Scientist: What is the target?

Colleague: The L25 domain-containing protein bL25, from the large ribosomal subunit of Actinomycetes. The binder sits against a helix rich in lysine and arginine, plus a neighbouring loop and strands.

Scientist: Here is the target sequence: MATHKLEAAARTGFGKGAARKLRRAERVPAVIYGPGIEPVHISLPGQETFLLLREPGVTFEISIDGADAVVVAPKQVQRDPITGFLEHVDLMPVKGE

And the starting antibody Fv: VH: EVKLEESGGGLVQAGGSMKLSCVASGFTFSNYHMNWVRQSPEKGLEWVAEIGTPDILYATHYAESVKGRFSISRDDSRSTVYLQMNNLRAEDTGIYYCTRTDVENDIEFDYWGQGTSVTVSS VL: DIVLTQSPASLAVSPGQRATISCRPSESVNERGTDYLNWFQQKPGQPPKLLIYAASNRFSGVPARFTGSGSGTDFSLNIHPMEEDDIAMYFCQQDEKLPYTFGGGTKLEIK

Structure prediction before any mutation:
């Protein structure tokens, strides 16, 4: 089981232009959620995340705005059906941290 | 009421440095991308630099003509965007405008300041 | 870079008539179904003021006599009926991709 570090940024802005600006900055939107926790909306480095998602069973050590890391696993990945670009990533905390 | 007010322009020698400021009010500054756009008779309107929001770790982008010489930055606690200009050239002469991007509604350059004049003498 | 070619460079129109300004980008400014082509008005001594975004949407407070149309690489700004208050420079601008670029401008005058 391979765990990789990713630097995330917290998201506070949403809307029709937000995803376009994220793509221009080469970032992909994501959310961390699970039982008993409030969803955390973030962005991830797009190319790095795309490459790492090719590993079966991959987990991520996510640091949000330089804060303490949380370990998560991909739950669902949404891709553009034509380009294959990541559109959104759902992540869940890994129990036992 | 959205307001943007630029300052810091003036006369500077070629090779010199200058820092522009733009103070914003009337909106939640940290939710908006900020830009500098300049205007001269020779080149018309020319986008210079963009700085994003915390959502993208304040990512910056620059026009090729200013890369390596100009640096855009922002202080969200003061609702201010800056443009540090180094190694100035005569072709950098113009009126420098601060303008914002409404990311949520995908509207570029929706409000502009009055501009600050920069003259680079040889 | 996407070059925006405006025509004509100068235009004189009688009050009440129609003014039409053209903008032709060197490549498509369409991304995922949206044409990222904007129009600005600039009066002497003032900053540019946004009129139209995404080819055809009027910005807040812009009179209905300003209309934008077109797609891809061929866009127009129409002003009808022309009023004396509309004497200004007009610029198209694209934000489909970096670097953001502007047209050379069209000077609109009363005939």
């Amino acid at each position: 089981m391979a765990t990789h570090k990713l630097e995330a940024a917290a998201r506070t802005g949403f809307g029709k232009g937000a995803a376009r600006k994220l793509r221009r900055a080469e970032r992909v939107p994501a959310v961390i959620y699970g039982p008993g926790i409030e969803p955390v909306h973030i962005s991830l480095p797009g190319q790095e995340t795309f490459l790492l998602l090719r590993e079966p069973g991959v987990t991520f050590e996510i640091s949000i705005d330089g804060a303490d890391a949380v370990v998560v696993a991909p739950k669902q990945v949404q891709r553009d059906p034509i380009t294959g670009f990541l559109e959104h990533v759902d992540l869940m905390p890994v129990k036992g941290e | 009421e959205v307001k943007l007010e630029e300052s810091g322009g003036g006369l500077v020698q070629a090779g010199g440095s200058m820092k522009l400021s733009c103070v914003a009010s009337g909106f939640t500054f940290s939710n908006y991308h900020m830009n500098w756009v300049r205007q001269s008779p020779e080149k018309g309107l020319e986008w210079v630099a963009e700085i994003g929001t915390p959502d993208i770790l304040y990512a910056t982008h620059y026009a090729e003509s200013v890369k390596g010489r100009f640096s855009i930055s922002r202080d969200d606690s003061r609702s201010t965007v800056y443009l540090q200009m180094n190694n100035l050239r005569a072709e950098d002469t113009g009126i420098y405008y601060c303008t914002r991007t409404d990311v949520e509604n995908d509207i570029e350059f929706d409000y502009w300041g009055q501009g600050t004049s920069v003259t680079v003498s040889s | 870079d996407i070059v925006l070619t405006q025509s004509p460079a100068s235009l004189a129109v009688s009050p009440g008539q129609r003014a039409t300004i053209s903008c032709r980008p060197s490549e498509s400014v369409n991304e995922r179904g949206t044409d990222y082509l904007n129009w600005f008005q600039q009066k002497p001594g003032q900053p540019p003021k946004l009129l139209i975004y995404a080819a055809s949407n009027r910005f807040s407070g812009v009179p209905a006599r300003f209309t934008g149309s077109g797609s891809g690489t061929d866009f127009s700004l129409n002003i009808h009926p022309m009023e004396e208050d509309d004497i200004a420079m007009y610029f198209c601008q694209q934000d489909e991709k970096l670097p953001y670029t502007f047209g050379g401008g069209t000077k609109l005058e009363i005939k």

Colleague: Numbering runs sequentially along each chain. Binder residues carry HC or LC, for heavy or light chain; the rest are the target's. All structures and binding changes here are computed, not measured.

Scientist: HC Thr101 just grazes Lys21. Your verdict on HC T101I: tighter, looser or the same?

Colleague: Predicted the same, so the parent, our best design so far, stays. Isoleucine rests against Lys21 and HC Glu108 gains a salt bridge to Arg20, but HC Asp106 loses its packing there. The changes may cancel.

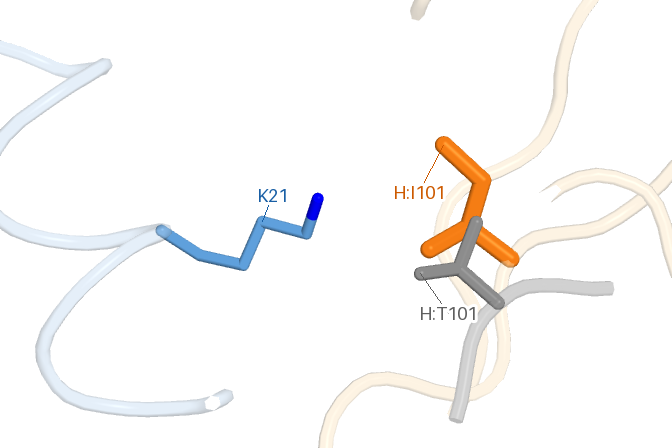
HC T101I beside Lys21, with the old side chain gray, the new one orange and target residues blue. The close-ups each come from a single predicted structure, whose polar contacts are dashed; the discussion ignores those that don't recur across predictions.

Scientist: LC Glu96 hydrogen-bonds to Arg24 through its backbone. Should LC E96R help engagement?

Colleague: No, predicted engagement is about unchanged. Arginine keeps that backbone bond, which may explain why reversing the charge is tolerated.

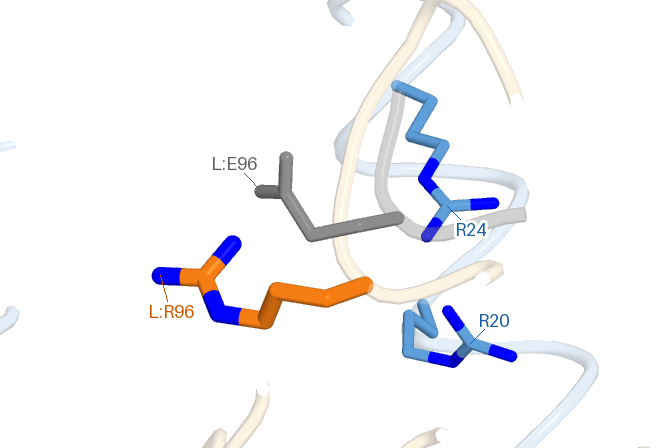
LC E96R with Arg20 and Arg24.

Scientist: HC Asn31 brushes Thr12. Would HC N31D hold the target more firmly?

Colleague: No, about as firmly in the model. Aspartate makes no lasting contact, so its charge apparently finds no partner.

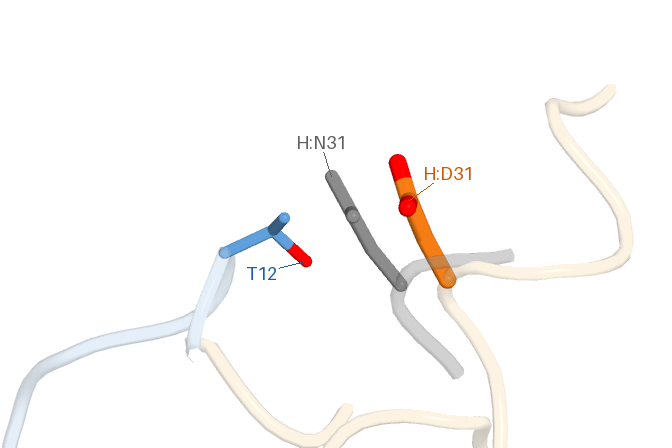
HC N31D near Thr12.

Scientist: HC Asp55 lies against Arg11 and hydrogen-bonds to Thr12, Gly13 and Ser43. HC Val103 contacts Ala18 and Lys21. LC Arg32 sits against like-charged Arg23 and pairs with Glu87. Which way does HC D55I/V103N with LC R32S shift affinity?

Colleague: Sharply downward, by prediction. The complex cannot be placed reliably, so new contacts are unknown and no single edit can be blamed.

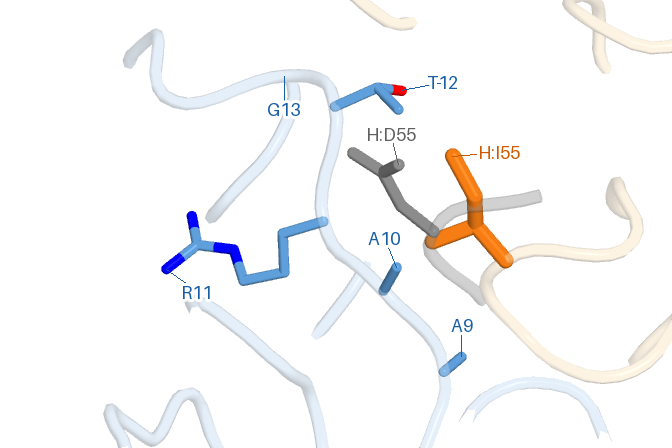
HC D55I with the target stretch from Ala9 to Gly13.

Scientist: HC Glu104 skims Phe14 and Gly17. Would HC E104V loosen the hold?

Colleague: No, the modelled hold is about unchanged. Valine skims the same residues and Gly13, suggesting a peripheral position.

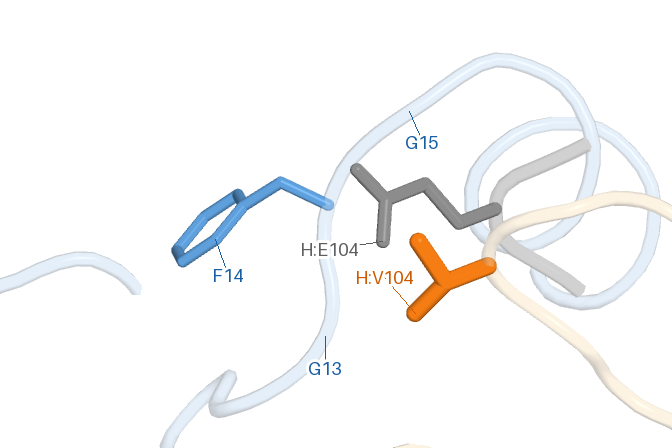
HC E104V near Gly13, Phe14 and Gly15.

Scientist: HC Asp106 touches Gly17 and forms a salt bridge with Arg20. Your verdict on HC D106A?

Colleague: Predicted the same. Alanine loses the bridge, but the LC Glu96 backbone gains a bond to Arg20. LC Asp95 also pairs with that arginine, so the bridge may be redundant.

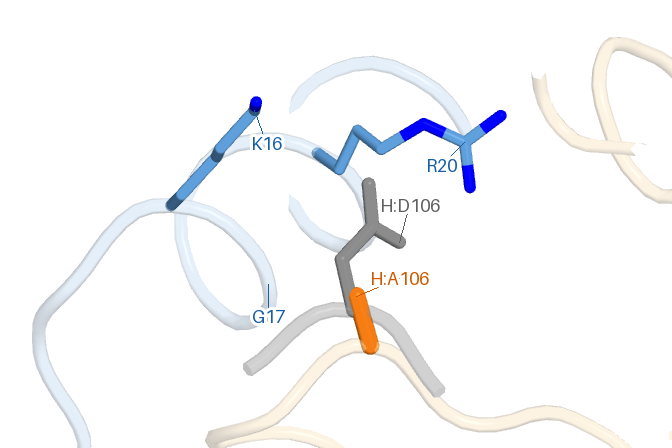
HC D106A with Lys16, Gly17 and Arg20.

Scientist: HC Asn31 brushes Thr12, HC Asp55 bonds to the Thr12 loop, and LC Tyr36 leans on Arg20. Should HC N31E/D55P with LC Y36L help?

Colleague: No, computed engagement hardly moves. Glutamate finds no steady partner and leucine still meets Arg20. Proline keeps the Arg11 and Ser43 contacts but loses the bonds to Thr12 and Gly13. The contacts don't explain why that is tolerated.

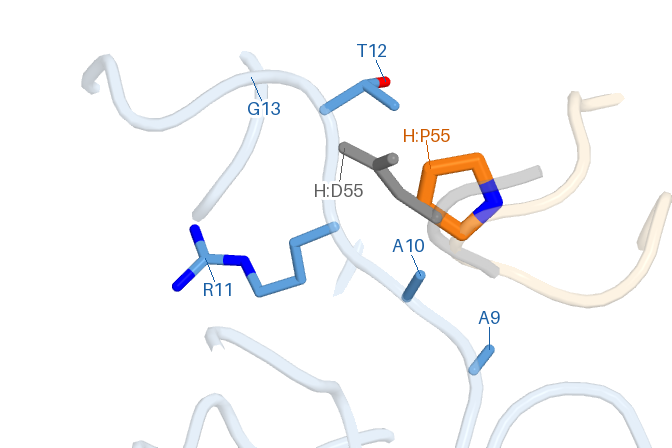
HC D55P alongside Ala9 through Gly13.

Scientist: HC Pro54 grazes Ala9. Would HC P54A/D55T/E104V, which also replaces that loop-binding aspartate and the peripheral glutamate, hold more firmly?

Colleague: No, less firmly, the prediction says. Alanine and valine keep their light contacts, while threonine loses the Thr12 and Gly13 bonds. Proline lost those too, so the cause is uncertain.

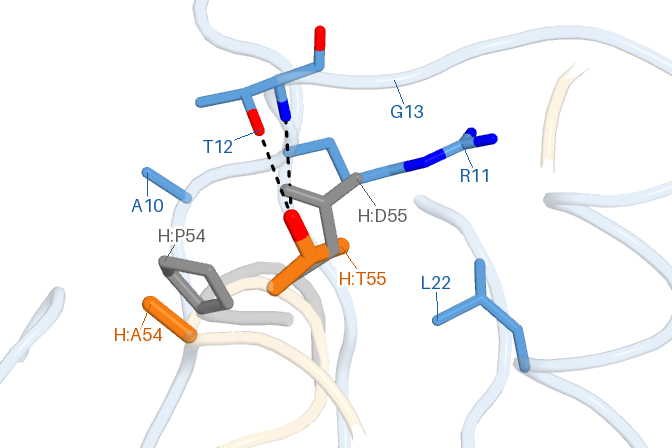
HC P54A/D55T with Ala10 through Gly13 and Leu22.

Scientist: HC Ile56 nestles against Leu22, Ala25 and Arg27. Which way does HC I56V move affinity?

Colleague: Upward; affinity likely rises, and this mutant becomes the parent. Valine keeps Leu22 and Ala25 but lets go of Arg27, and HC Asp55 loses its Ser43 bond. Lost contacts don't explain a gain; perhaps the smaller side chain fits this nonpolar patch more easily.

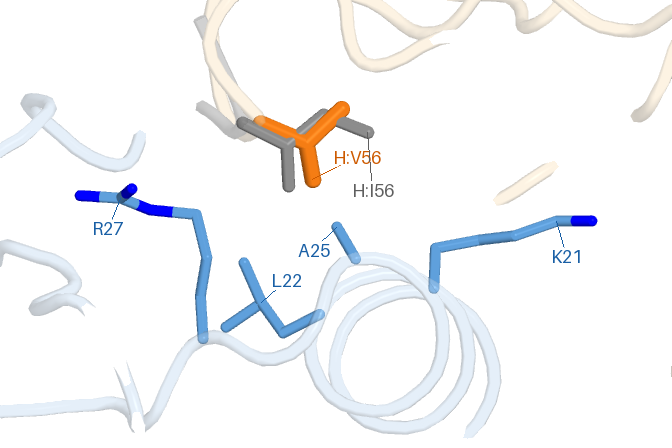
HC I56V among Lys21, Leu22, Ala25 and Arg27.

Scientist: HC Glu50 forms a salt bridge with Lys21, and HC Ala59 lightly touches Ala25. Would HC E50L/A59G loosen the hold?

Colleague: Yes, it is predicted to loosen. Neither new residue keeps a steady contact. LC Tyr100 loses its bond to Lys21, and HC His61 its bond to the Arg24 backbone. HC Asp106 now pairs with Lys21, apparently without making up for the lost acid, though the glycine may contribute too.

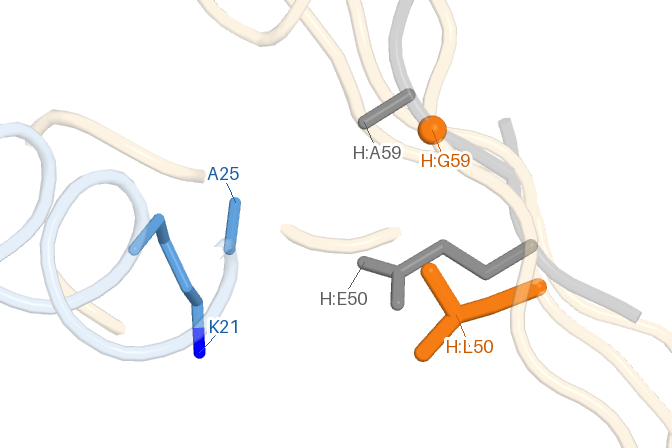
HC E50L/A59G with Lys21 and Ala25.

Scientist: Back to LC Glu96 and its backbone bond to Arg24. Is LC E96D tighter, looser or the same?

Colleague: The same, as modelled. The bond survives, although LC Tyr100 packs less against Arg24. Three different side chains fare alike here, so the backbone probably does the work.

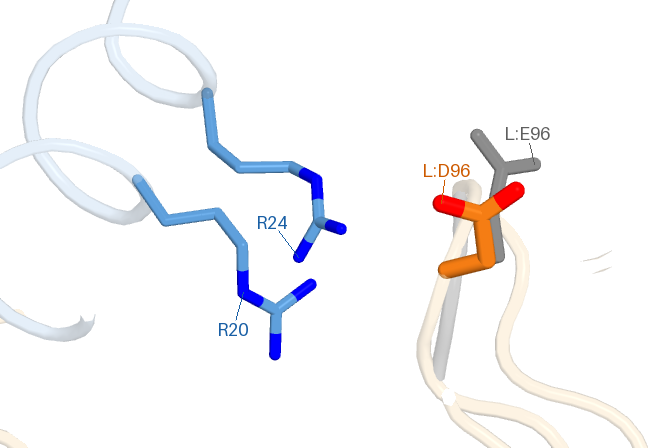
LC E96D with Arg20 and Arg24.

Scientist: HC Glu50 pairs with Lys21, and HC Asp55 bonds to Thr12 and Gly13. Should HC E50Q/D55T help?

Colleague: No, it is expected to hinder engagement. Glutamine is similar in size but uncharged, and loses Lys21; the HC His61 bond to Arg24 goes again. Threonine bonds to Ser43 but not Thr12 or Gly13. Either edit could be responsible.

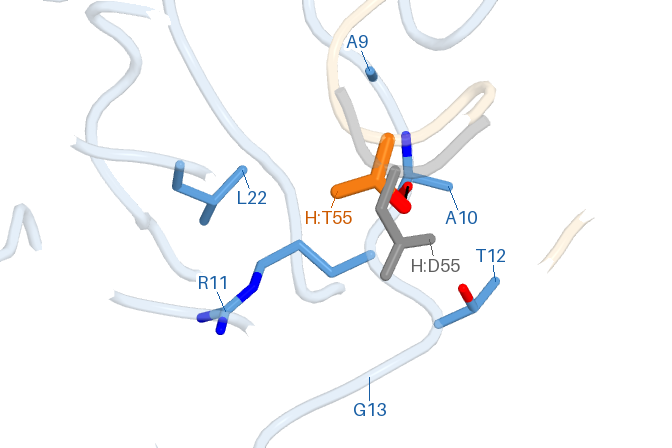
HC D55T with Ala9 through Gly13 and Leu22.

Scientist: HC His33 rests on Lys21, and HC Leu57 on Ala9 and Arg27. Would HC H33T/L57A hold more firmly?

Colleague: Yes, more firmly by prediction, and both edits enter the parent. Threonine still meets Lys21, alanine only grazes its neighbours, and HC Asp55 regains the Ser43 bond while easing off Thr12. Less bulk may let the loops settle better, but the edits can't be separated.

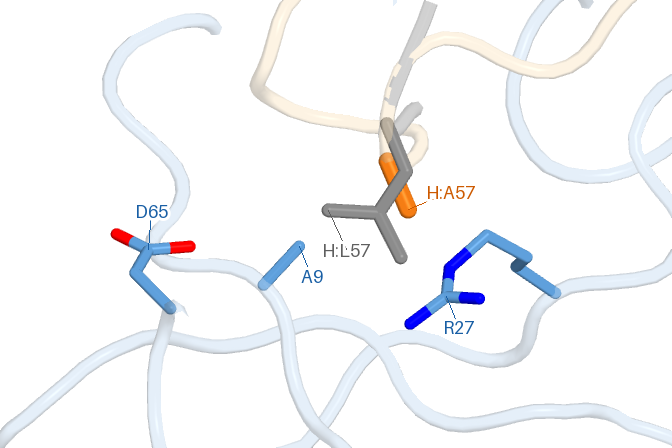
HC L57A near Ala9, Arg27 and Asp65.

Scientist: HC Asp55 again bonds to Thr12, Gly13 and Ser43, and LC Tyr36 contacts Arg20. Where does HC D55T with LC Y36F take affinity?

Colleague: Downward; affinity likely drops. Phenylalanine keeps Arg20, but threonine gives up Thr12 and Gly13. HC Thr33 also loses Lys21, and LC Thr34 its bond to Lys16. Either change might weaken the fit.

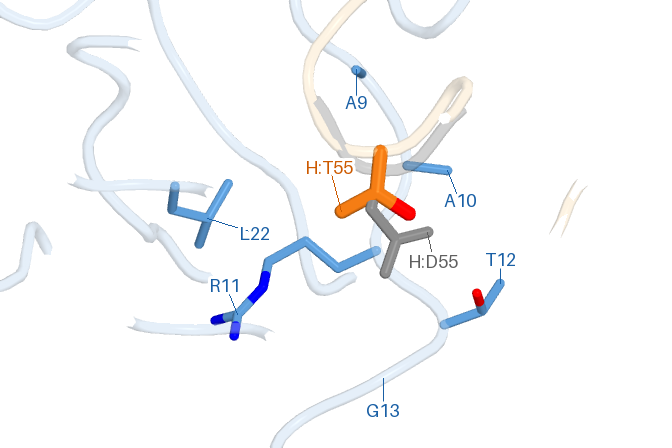
HC D55T beside Ala9 through Gly13 and Leu22.

Scientist: Would HC D55T alone, replacing that same loop-binding aspartate, loosen the hold?

Colleague: Yes, the predicted hold loosens, so this edit could account for the other losses that included it. Arg11 and Ser43 stay in contact, but the Thr12 and Gly13 bonds disappear. Aspartate's carboxylate is well suited to accepting such bonds. Still, the proline mutant managed without them; perhaps its rigidity or its companion edits compensated.

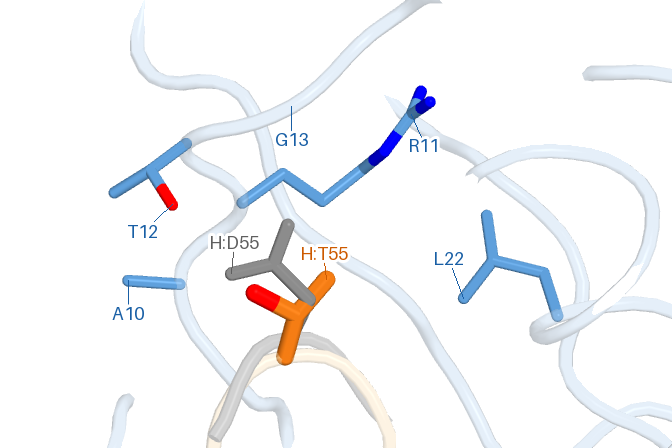
HC D55T with Ala10 through Gly13 and Leu22.

Scientist: HC Asn31 brushes Thr12, HC Thr53 has no steady contact, and HC Pro54 skims Ala9 and Ala10. Your verdict on HC N31K/T53I/P54A?

Colleague: Predicted tighter, and all three are carried forward. Lysine hydrogen-bonds to Thr12, which neither acid tried there did, and HC Asp55 closes against Thr12 again. Isoleucine makes no lasting contact, and alanine skims as proline did. A better grip on that loop is plausible, but no edit earns the credit alone.

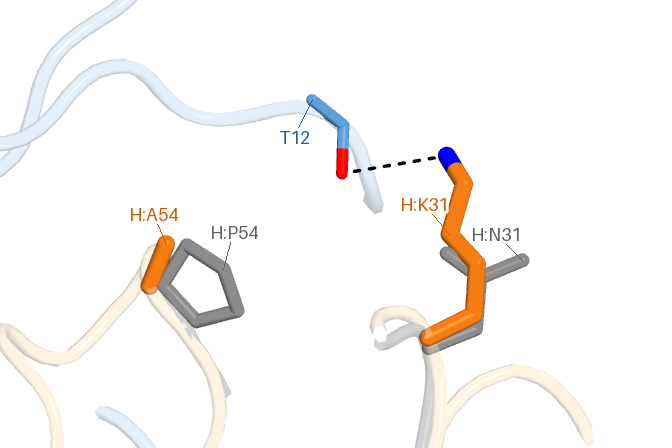
HC N31K/P54A near Thr12.

Scientist: Which design is best overall?

Colleague: That one, carrying HC N31K/H33T/T53I/P54A/I56V/L57A. Its modelled interface is confident, and it is predicted to bind far better than the start: VH: EVKLEESGGGLVQAGGSMKLSCVASGFTFSKYTMNWVRQSPEKGLEWVAEIGIADVAYATHYAESVKGRFSISRDDSRSTVYLQMNNLRAEDTGIYYCTRTDVENDIEFDYWGQGTSVTVSS VL: DIVLTQSPASLAVSPGQRATISCRPSESVNERGTDYLNWFQQKPGQPPKLLIYAASNRFSGVPARFTGSGSGTDFSLNIHPMEEDDIAMYFCQQDEKLPYTFGGGTKLEIK

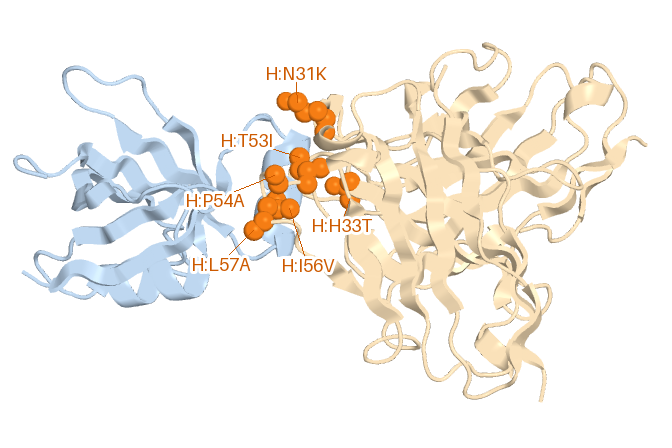
The whole final complex, target pale blue and binder pale orange, with side chains that differ from the start as orange spheres.

Scientist: So what does this target want from a binder?

Colleague: The predictions favor acids facing the basic helix: HC Glu50 and HC Glu108 at Lys21, LC Asp95 at Arg20, and LC Glu31 at Arg20 and Arg23. LC Tyr100 adds hydrogen bonds to Lys21 and Arg24. At the Thr12 loop they favor HC Asp55, with HC Lys31 as a possible helper. Against Leu22 and Ala25, they prefer a compact nonpolar valine at HC 56, and the smaller HC Thr33 and HC Ala57 do well together.

Extra acidity alone brings no predicted gain, and HC 104, HC 106 and LC 96 tolerate losing theirs. The predictions argue against threonine at HC 55, against combining HC D55I/V103N with LC R32S, and, less certainly because it was never changed alone, against removing the charge at HC 50.